# Tuning a minibinder against a bacterial CaMKII association-domain protein

The target is a bacterial calcium/calmodulin-dependent protein kinase II association-domain-containing protein.

Target sequence: MSKRPEEILEAWVSAINSGDVDGVLAMYDEGSVLIPTFSNKMINTPALLREYFEKLAARERLSVSLHRKKVIVQHIRGEVYSMSGLYCWQFDVDDELLSFEARFSYVVDMALPAPILHHHSSQIPRML

Starting binder sequence: QTLKEELLKKMRRFARRRGSLSPEARKAAERYMELAEKYGDKFTEDQAREYFNQFAQTILILNN

Predicted starting complex, target first:
Amino acid sequence: MSKRPEEILEAWVSAINSGDVDGVLAMYDEGSVLIPTFSNKMINTPALLREYFEKLAARERLSVSLHRKKVIVQHIRGEVYSMSGLYCWQFDVDDELLSFEARFSYVVDMALPAPILHHHSSQIPRML
Amino acid sequence: QTLKEELLKKMRRFARRRGSLSPEARKAAERYMELAEKYGDKFTEDQAREYFNQFAQTILILNN
Repeated sequence: MSKRPEEILEAWVSAINSGDVDGVLAMYDEGSVLIPTFSNKMINTPALLREYFEKLAARERLSVSLHRKKVIVQHIRGEVYSMSGLYCWQFDVDDELLSFEARFSYVVDMALPAPILHHHSSQIPRML
Repeated sequence: QTLKEELLKKMRRFARRRGSLSPEARKAAERYMELAEKYGDKFTEDQAREYFNQFAQTILILNN
């Protein structure tokens, strides 16, 4: 049904921004690997994935905004694509809305009902 | 109050509000504050804001 991988990314952003944890989880293949923005753990089971997104969704005023002009889509093979880019997370910490830019990559298989195979999200490097 | 002093005050307040820090988070917080003390007079307003956001993200990651 989905014909373009960008639609998966947009659906993911929409589910995050609406607090739809079940909707987010439904996009990840059962064998998927997440390297998350806000944890130093590799997340490679459905139980760990639920725990991560439940904690994230509990943040007040959580949102993610996509830098759409910076998204790069690569056709890998068959129905498999990668998507790389930047997004900005926001949520309240101590009643102040903070912003956290991050670099991401997704690998998706558009033939699967839960297409996300891999998702890496990391802090942007800074000089110290 | 200087920009460096405001940054350090905000960082200390942020760390206190975590309650208890993991050992890794505490070490990172100490290092970030040490570097801000040493170099913070050279930060622009944008650099100070970015430094605080990186500090906050690192503490949230390590204290999880």

Every structure and binding effect described here was computed from a model of the interface, and none was measured.

## Binder helices 1 and 3 against the target's strands

Round 1 paired F14->H with Q54->S. Binder F14 had rested on target V93, while Q54 lay against target R126 and hydrogen-bonded through its backbone to Q123. The variant looked like a worse predicted binder than the incumbent, the starting design. It had no reliable placement on the target, so blaming the more polar ring at 14 would be a guess.

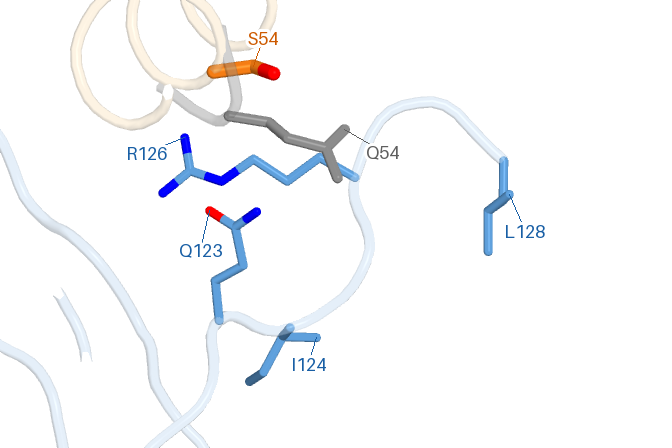
Q54->S near target Q123, R126 and L128, with the old side chain gray, the new one orange and target residues blue. Dashes in these pictures mark polar contacts in a single prediction; the description keeps to bonds found in a majority of the models.

Round 2 combined A56->L, L62->E and N64->R. The original residues had only grazed the target: A56 at L98 and F100, L62 at N40, and N64 at F38 and K55. With these substitutions, predicted affinity slipped. The docking was uncertain, though an arginine near target K55 might have brought repulsion.

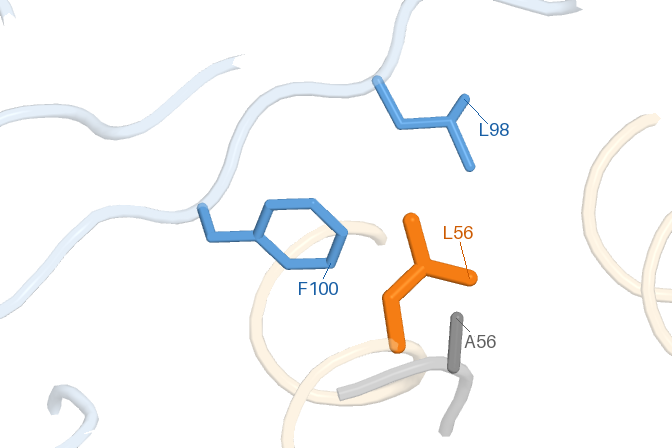
A56->L beside target L98 and F100.

Round 3 tried F14->Y and F52->L, whose phenylalanines had covered target V93 and L98, respectively. Binding was expected to decrease relative to the incumbent. No dependable complex emerged; adding a hydroxyl or removing a ring may have disturbed this nonpolar patch.

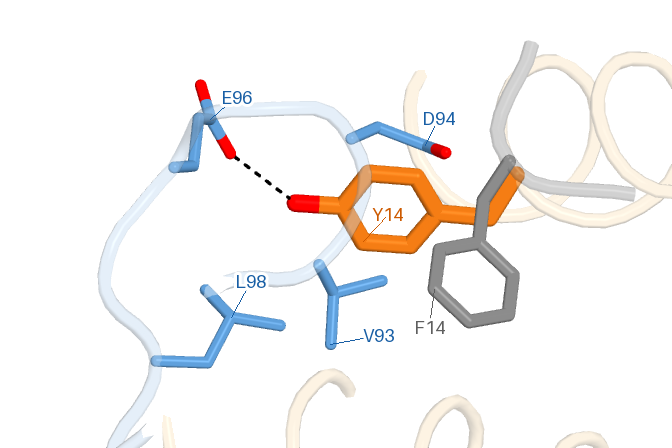
F14->Y near target V93, D94, E96 and L98.

Round 4 made F14->M, Q54->Y and L60->W. Besides F14 on target V93 and Q54 by Q123 and R126, this changed a leucine that brushed target F91, V93 and F100. The combination was a predicted loss for binding. Tryptophan may have been too bulky, but the model settled on no arrangement that could show it.

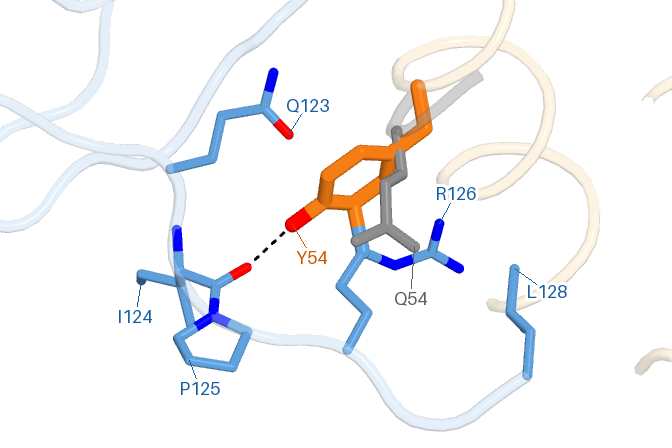
Q54->Y near target Q123, P125, R126 and L128.

Round 5 joined Q54->S to Q57->F. Like Q54, binder Q57 had hydrogen-bonded to target Q123, and it also lay against F38 and F100. The variant showed poorer predicted binding. Its position was unresolved, but phenylalanine cannot supply glutamine's side-chain hydrogen bond, which may have mattered.

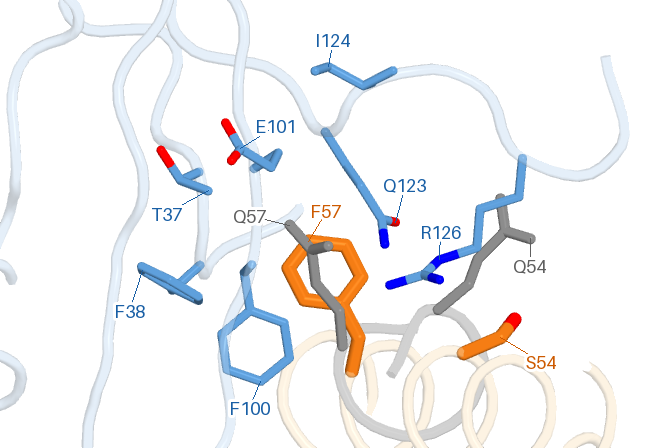
Q57->F and Q54->S near target F38, F100, Q123 and R126.

## The surface around target L98, F100 and R126

Round 6 introduced N53->E and A56->V. N53 had hydrogen-bonded to the backbone of target S99, and A56 had scarcely reached L98 and F100. On the prediction, I'd call this pair a winner for binding, and it became the incumbent.

E53 kept the hydrogen bond, leaned on target L98 and S99, and formed a salt bridge with R126. V56 nestled against target V93, L98 and F100. Charge pairing and fuller nonpolar packing probably outweighed losses elsewhere, including Q54's backbone bond. The salt bridge to target D94 also passed from binder R18 to R17.

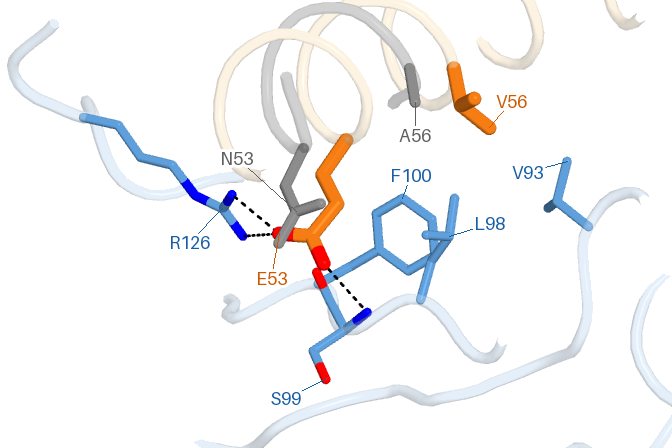
N53->E and A56->V against target V93, L98, S99, F100 and R126.

Round 7 tested R13->D, at a residue lying on target D94, with E53->L, at the partner of target S99 and R126. This looked like a worse binder than the incumbent in the model. D13 had no stable contact, and L53 retained only target L98. Losing glutamate's hydrogen bond and salt bridge was a likely cost, as was placing an acid near target D94.

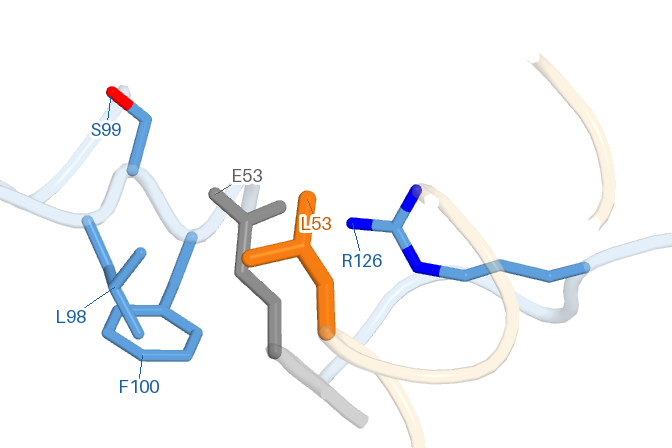
E53->L near target L98, S99, F100 and R126.

Round 8 made F52->D and V56->M. Both original residues had pressed on target L98, and V56 also on V93 and F100. Here computed affinity fell sharply, with no trustworthy docking. A carboxylate probably suited this greasy surface poorly, although methionine could also have crowded it.

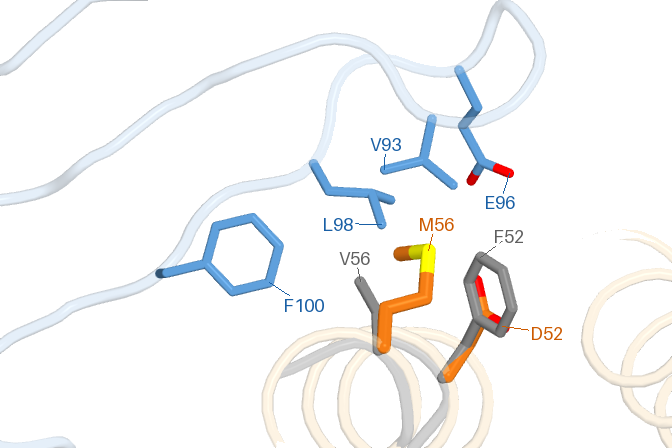
V56->M and F52->D laid onto the earlier design's pose, near target V93, E96, L98 and F100.

Round 9 combined R18->A with F52->P. R18 had sat near the like-charged target R59, and F52 on target L98. Binding was expected to decrease greatly. No firm pose was available, but proline both removed the ring and risked distorting helix 3, perhaps swamping any relief from repulsion.

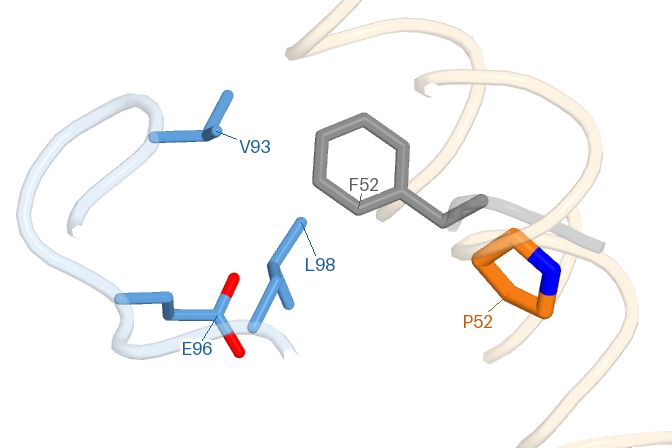
F52->P near target V93, E96 and L98.

Round 10 paired R13->L and L60->A, replacing residues that lay against target D94 and against target R59 and F91, respectively. This was a computed loss for binding. The binder's placement was doubtful; alanine may have left a gap, and leucine offered no charge to complement D94.

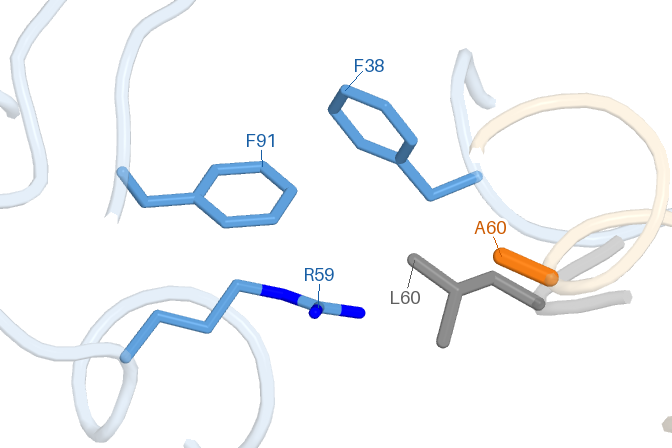
L60->A near target F38, R59 and F91.

Round 11 tried E53->F and Q54->W. E53 had bonded to target S99 and R126, whereas Q54 by then only skimmed R126 and L128. The variant showed much poorer predicted binding and no convincing complex. Large rings presumably could not replace glutamate's polar interactions.

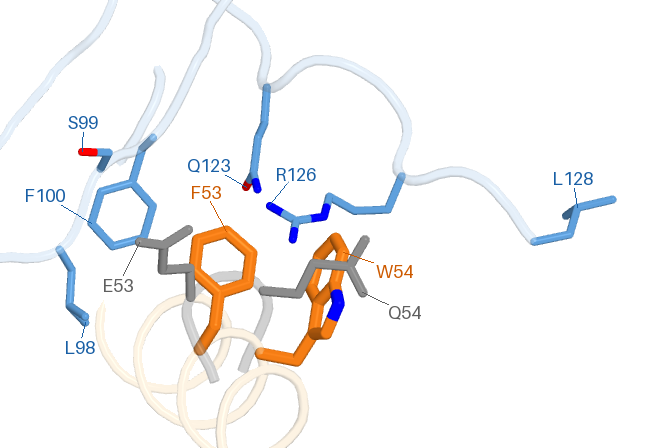
E53->F and Q54->W near target S99, F100, Q123, R126 and L128.

## Target F38, R59 and the neighboring surfaces

Round 12 made E50->A and L60->I. E50 had rested against target R126, and L60 against target R59 and F91. I'd call the pair a predicted winner, and it was carried forward. A50 still touched R126, while I60 added target F38 to leucine's partners. Isoleucine's branching may have fitted better, though the substitutions were not tested separately and binder I61 lost a backbone bond to target N40.

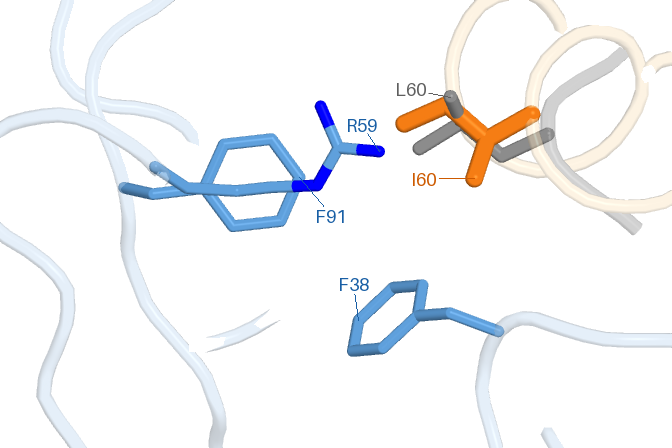
L60->I among target F38, R59 and F91.

Round 13 combined R18->E, Q54->D and N64->F. All had been marginal contacts: R18 with target V93, Q54 with R126, and N64 with S39, K41 and K55. The variant looked like a far better predicted binder and became the incumbent.

E18 formed a salt bridge with target R59, D54 did likewise with R126, and F64 settled against target S39, Y52 and K55. Elsewhere, binder R13 paired with target D94, and binder V56 reached target F91. Complementary charges and added aromatic packing plausibly shared the credit.

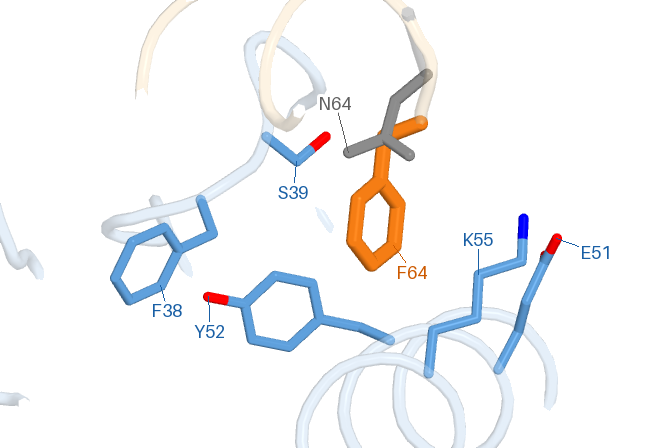
N64->F beside target F38, S39, E51, Y52 and K55.

Round 14 tested A50->D and E53->M. A50 had touched target R126 and bonded to it through the backbone; E53 had engaged target L98, S99, F100 and R126. With these substitutions, predicted affinity dropped steeply. D50 still touched R126 but lacked the backbone bond, and M53 kept only L98. An acid at 50 apparently could not stand in for the one at 53.

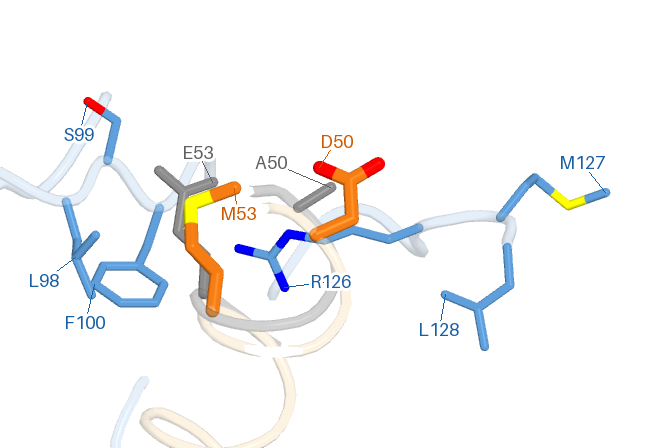
E53->M and A50->D near target L98, S99, F100 and R126.

## The binder's C-terminal end and target F38 to K41

Round 15 made I61->L, L62->M and F64->Y. I61 had covered target F38, S39 and N40, L62 had grazed N40, and F64 had lain on target S39, Y52 and K55. Binding was expected to decrease relative to the incumbent. Yet those contacts survived, Y64 reached target E51, and L61 and Y64 gained backbone bonds to target N40 and K41. Binder A50 lost its packing on target R126, but the contacts did not clearly explain the result.

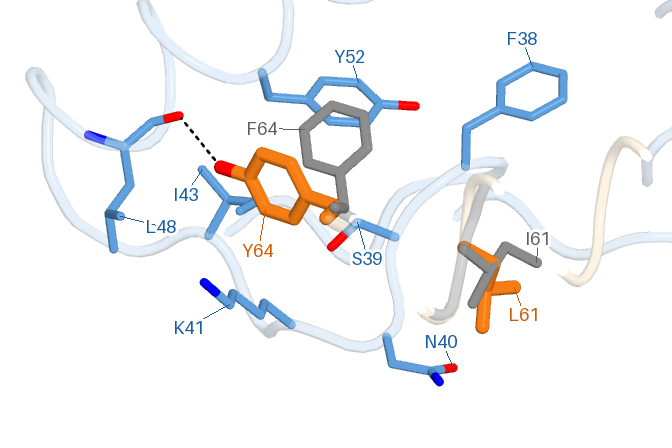
F64->Y and I61->L near target F38, S39, N40, K41 and Y52.

Round 16 combined D54->E, I61->T and F64->N. D54 had paired with target R126, I61 had covered target F38 through N40, and F64 had met target S39, Y52 and K55. The set was a predicted loss for binding. E54 lost the salt bridge, suggesting that length mattered as well as charge. T61 kept its neighbors and added a backbone bond to N40. N64 hydrogen-bonded to target F38, S39 and K55 but left Y52, perhaps a poor exchange for aromatic packing.

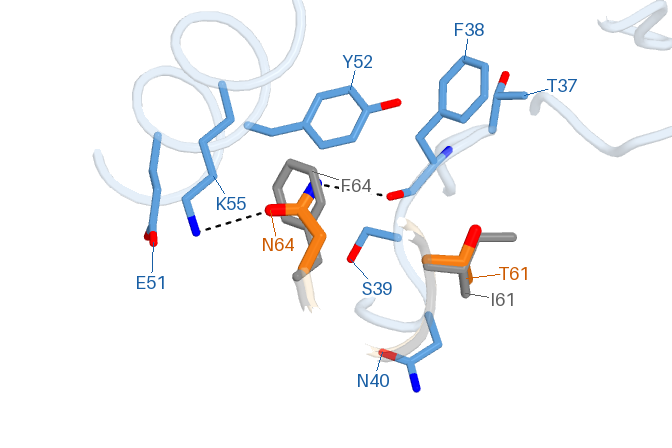
F64->N and I61->T near target F38, S39, N40, Y52 and K55.

## The charged rim and adjoining nonpolar patches

Round 17 introduced R17->Y, E53->R and I60->L. R17 and E53 had formed salt bridges with target D94 and R126, respectively, and I60 had touched target F38, R59 and F91. The variant showed far poorer computed binding. Y17 had no lasting contact, R53 brought positive charge close to R126, and L60 kept only F91. Lost charge pairing, repulsion and thinner packing probably compounded one another.

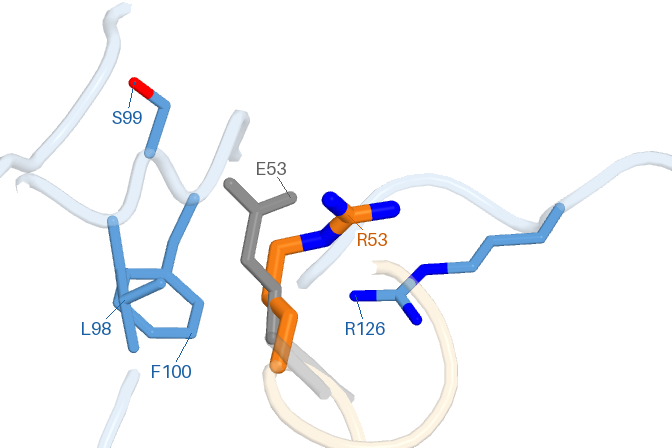
E53->R near target L98, S99, F100 and R126.

Round 18 tried F14->R, F52->L and D54->Y. Both phenylalanines had rested on target V93, F52 also on L98, and D54 had paired with target R126. I'd call this a heavy loser for predicted binding. R14 gained a hydrogen bond to V93's backbone and a salt bridge with target E96, and Y54 spread over target Q123, R126 and L128. However, L52 lost steady contact and position 54 lost its salt bridge, which the additions apparently could not offset.

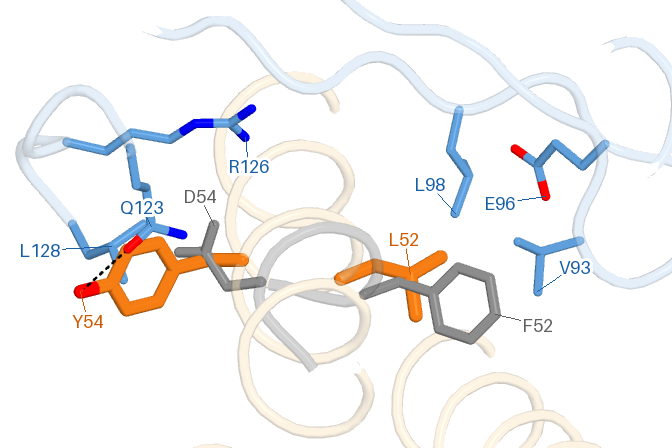
D54->Y and F52->L near target V93, L98, Q123, R126 and L128.

Round 19 paired E18->R with I61->T. E18 had formed a salt bridge with target R59, and I61 had covered target F38, S39 and N40. The variant looked far worse than the incumbent in the prediction. T61 kept those neighbors, although binder I60 slipped off F38, while R18 faced R59 with a like charge. Turning attraction into repulsion was the likeliest cause, though threonine may have contributed.

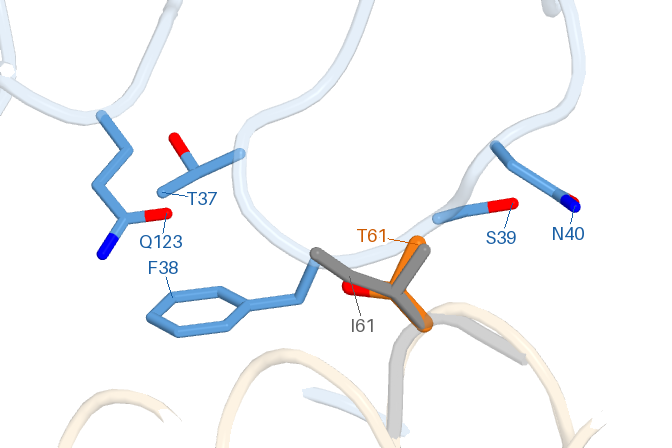
I61->T near target T37, F38, S39, N40 and Q123.

## What this target wants from a binder

The best design came from round 13 and carried R18->E, E50->A, N53->E, Q54->D, A56->V, L60->I and N64->F. Its interface was modelled with confidence, and it was predicted to bind far better than the starting design.

Final binder sequence: QTLKEELLKKMRRFARREGSLSPEARKAAERYMELAEKYGDKFTEDQARAYFEDFVQTIIILNF

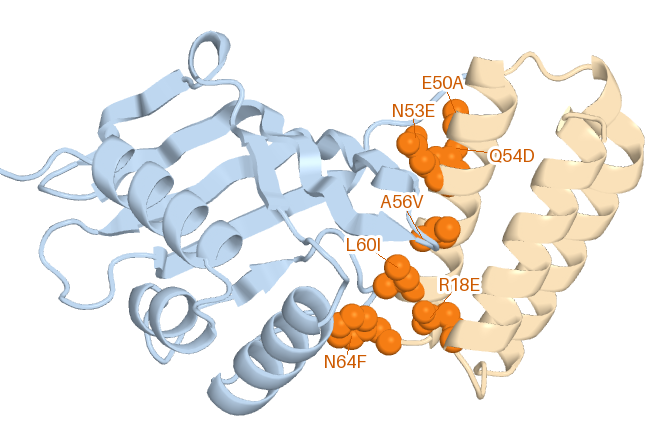
The final complex, with the target pale blue, the binder pale orange and side chains that differ from the start as orange spheres.

The predictions favored a nonpolar center. Binder F14 and F52 covered target V93, with F52 extending to L98. The branched V56, I60 and I61 fitted the surface formed by target F38, F91, L98 and F100, and binder F64 added a ring against target Y52 and K55. Binder Q57 combined packing with hydrogen bonds to target T37 and Q123.

Around that center, the predictions favored matched charges: binder K10 for target E96, R13 and R17 for target D94, E18 for target R59, and E53 and D54 for target R126, with a small A50 alongside. Glutamate suited position 53, where it also bonded to target S99, while the shorter aspartate suited 54.

The predictions argued against positive charges facing target R59 or R126, against replacing binder E53, F14 or F52, and against trading the ring at 64 for extra hydrogen bonds. Because substitutions always came in groups, these preferences remained inferences about individual positions.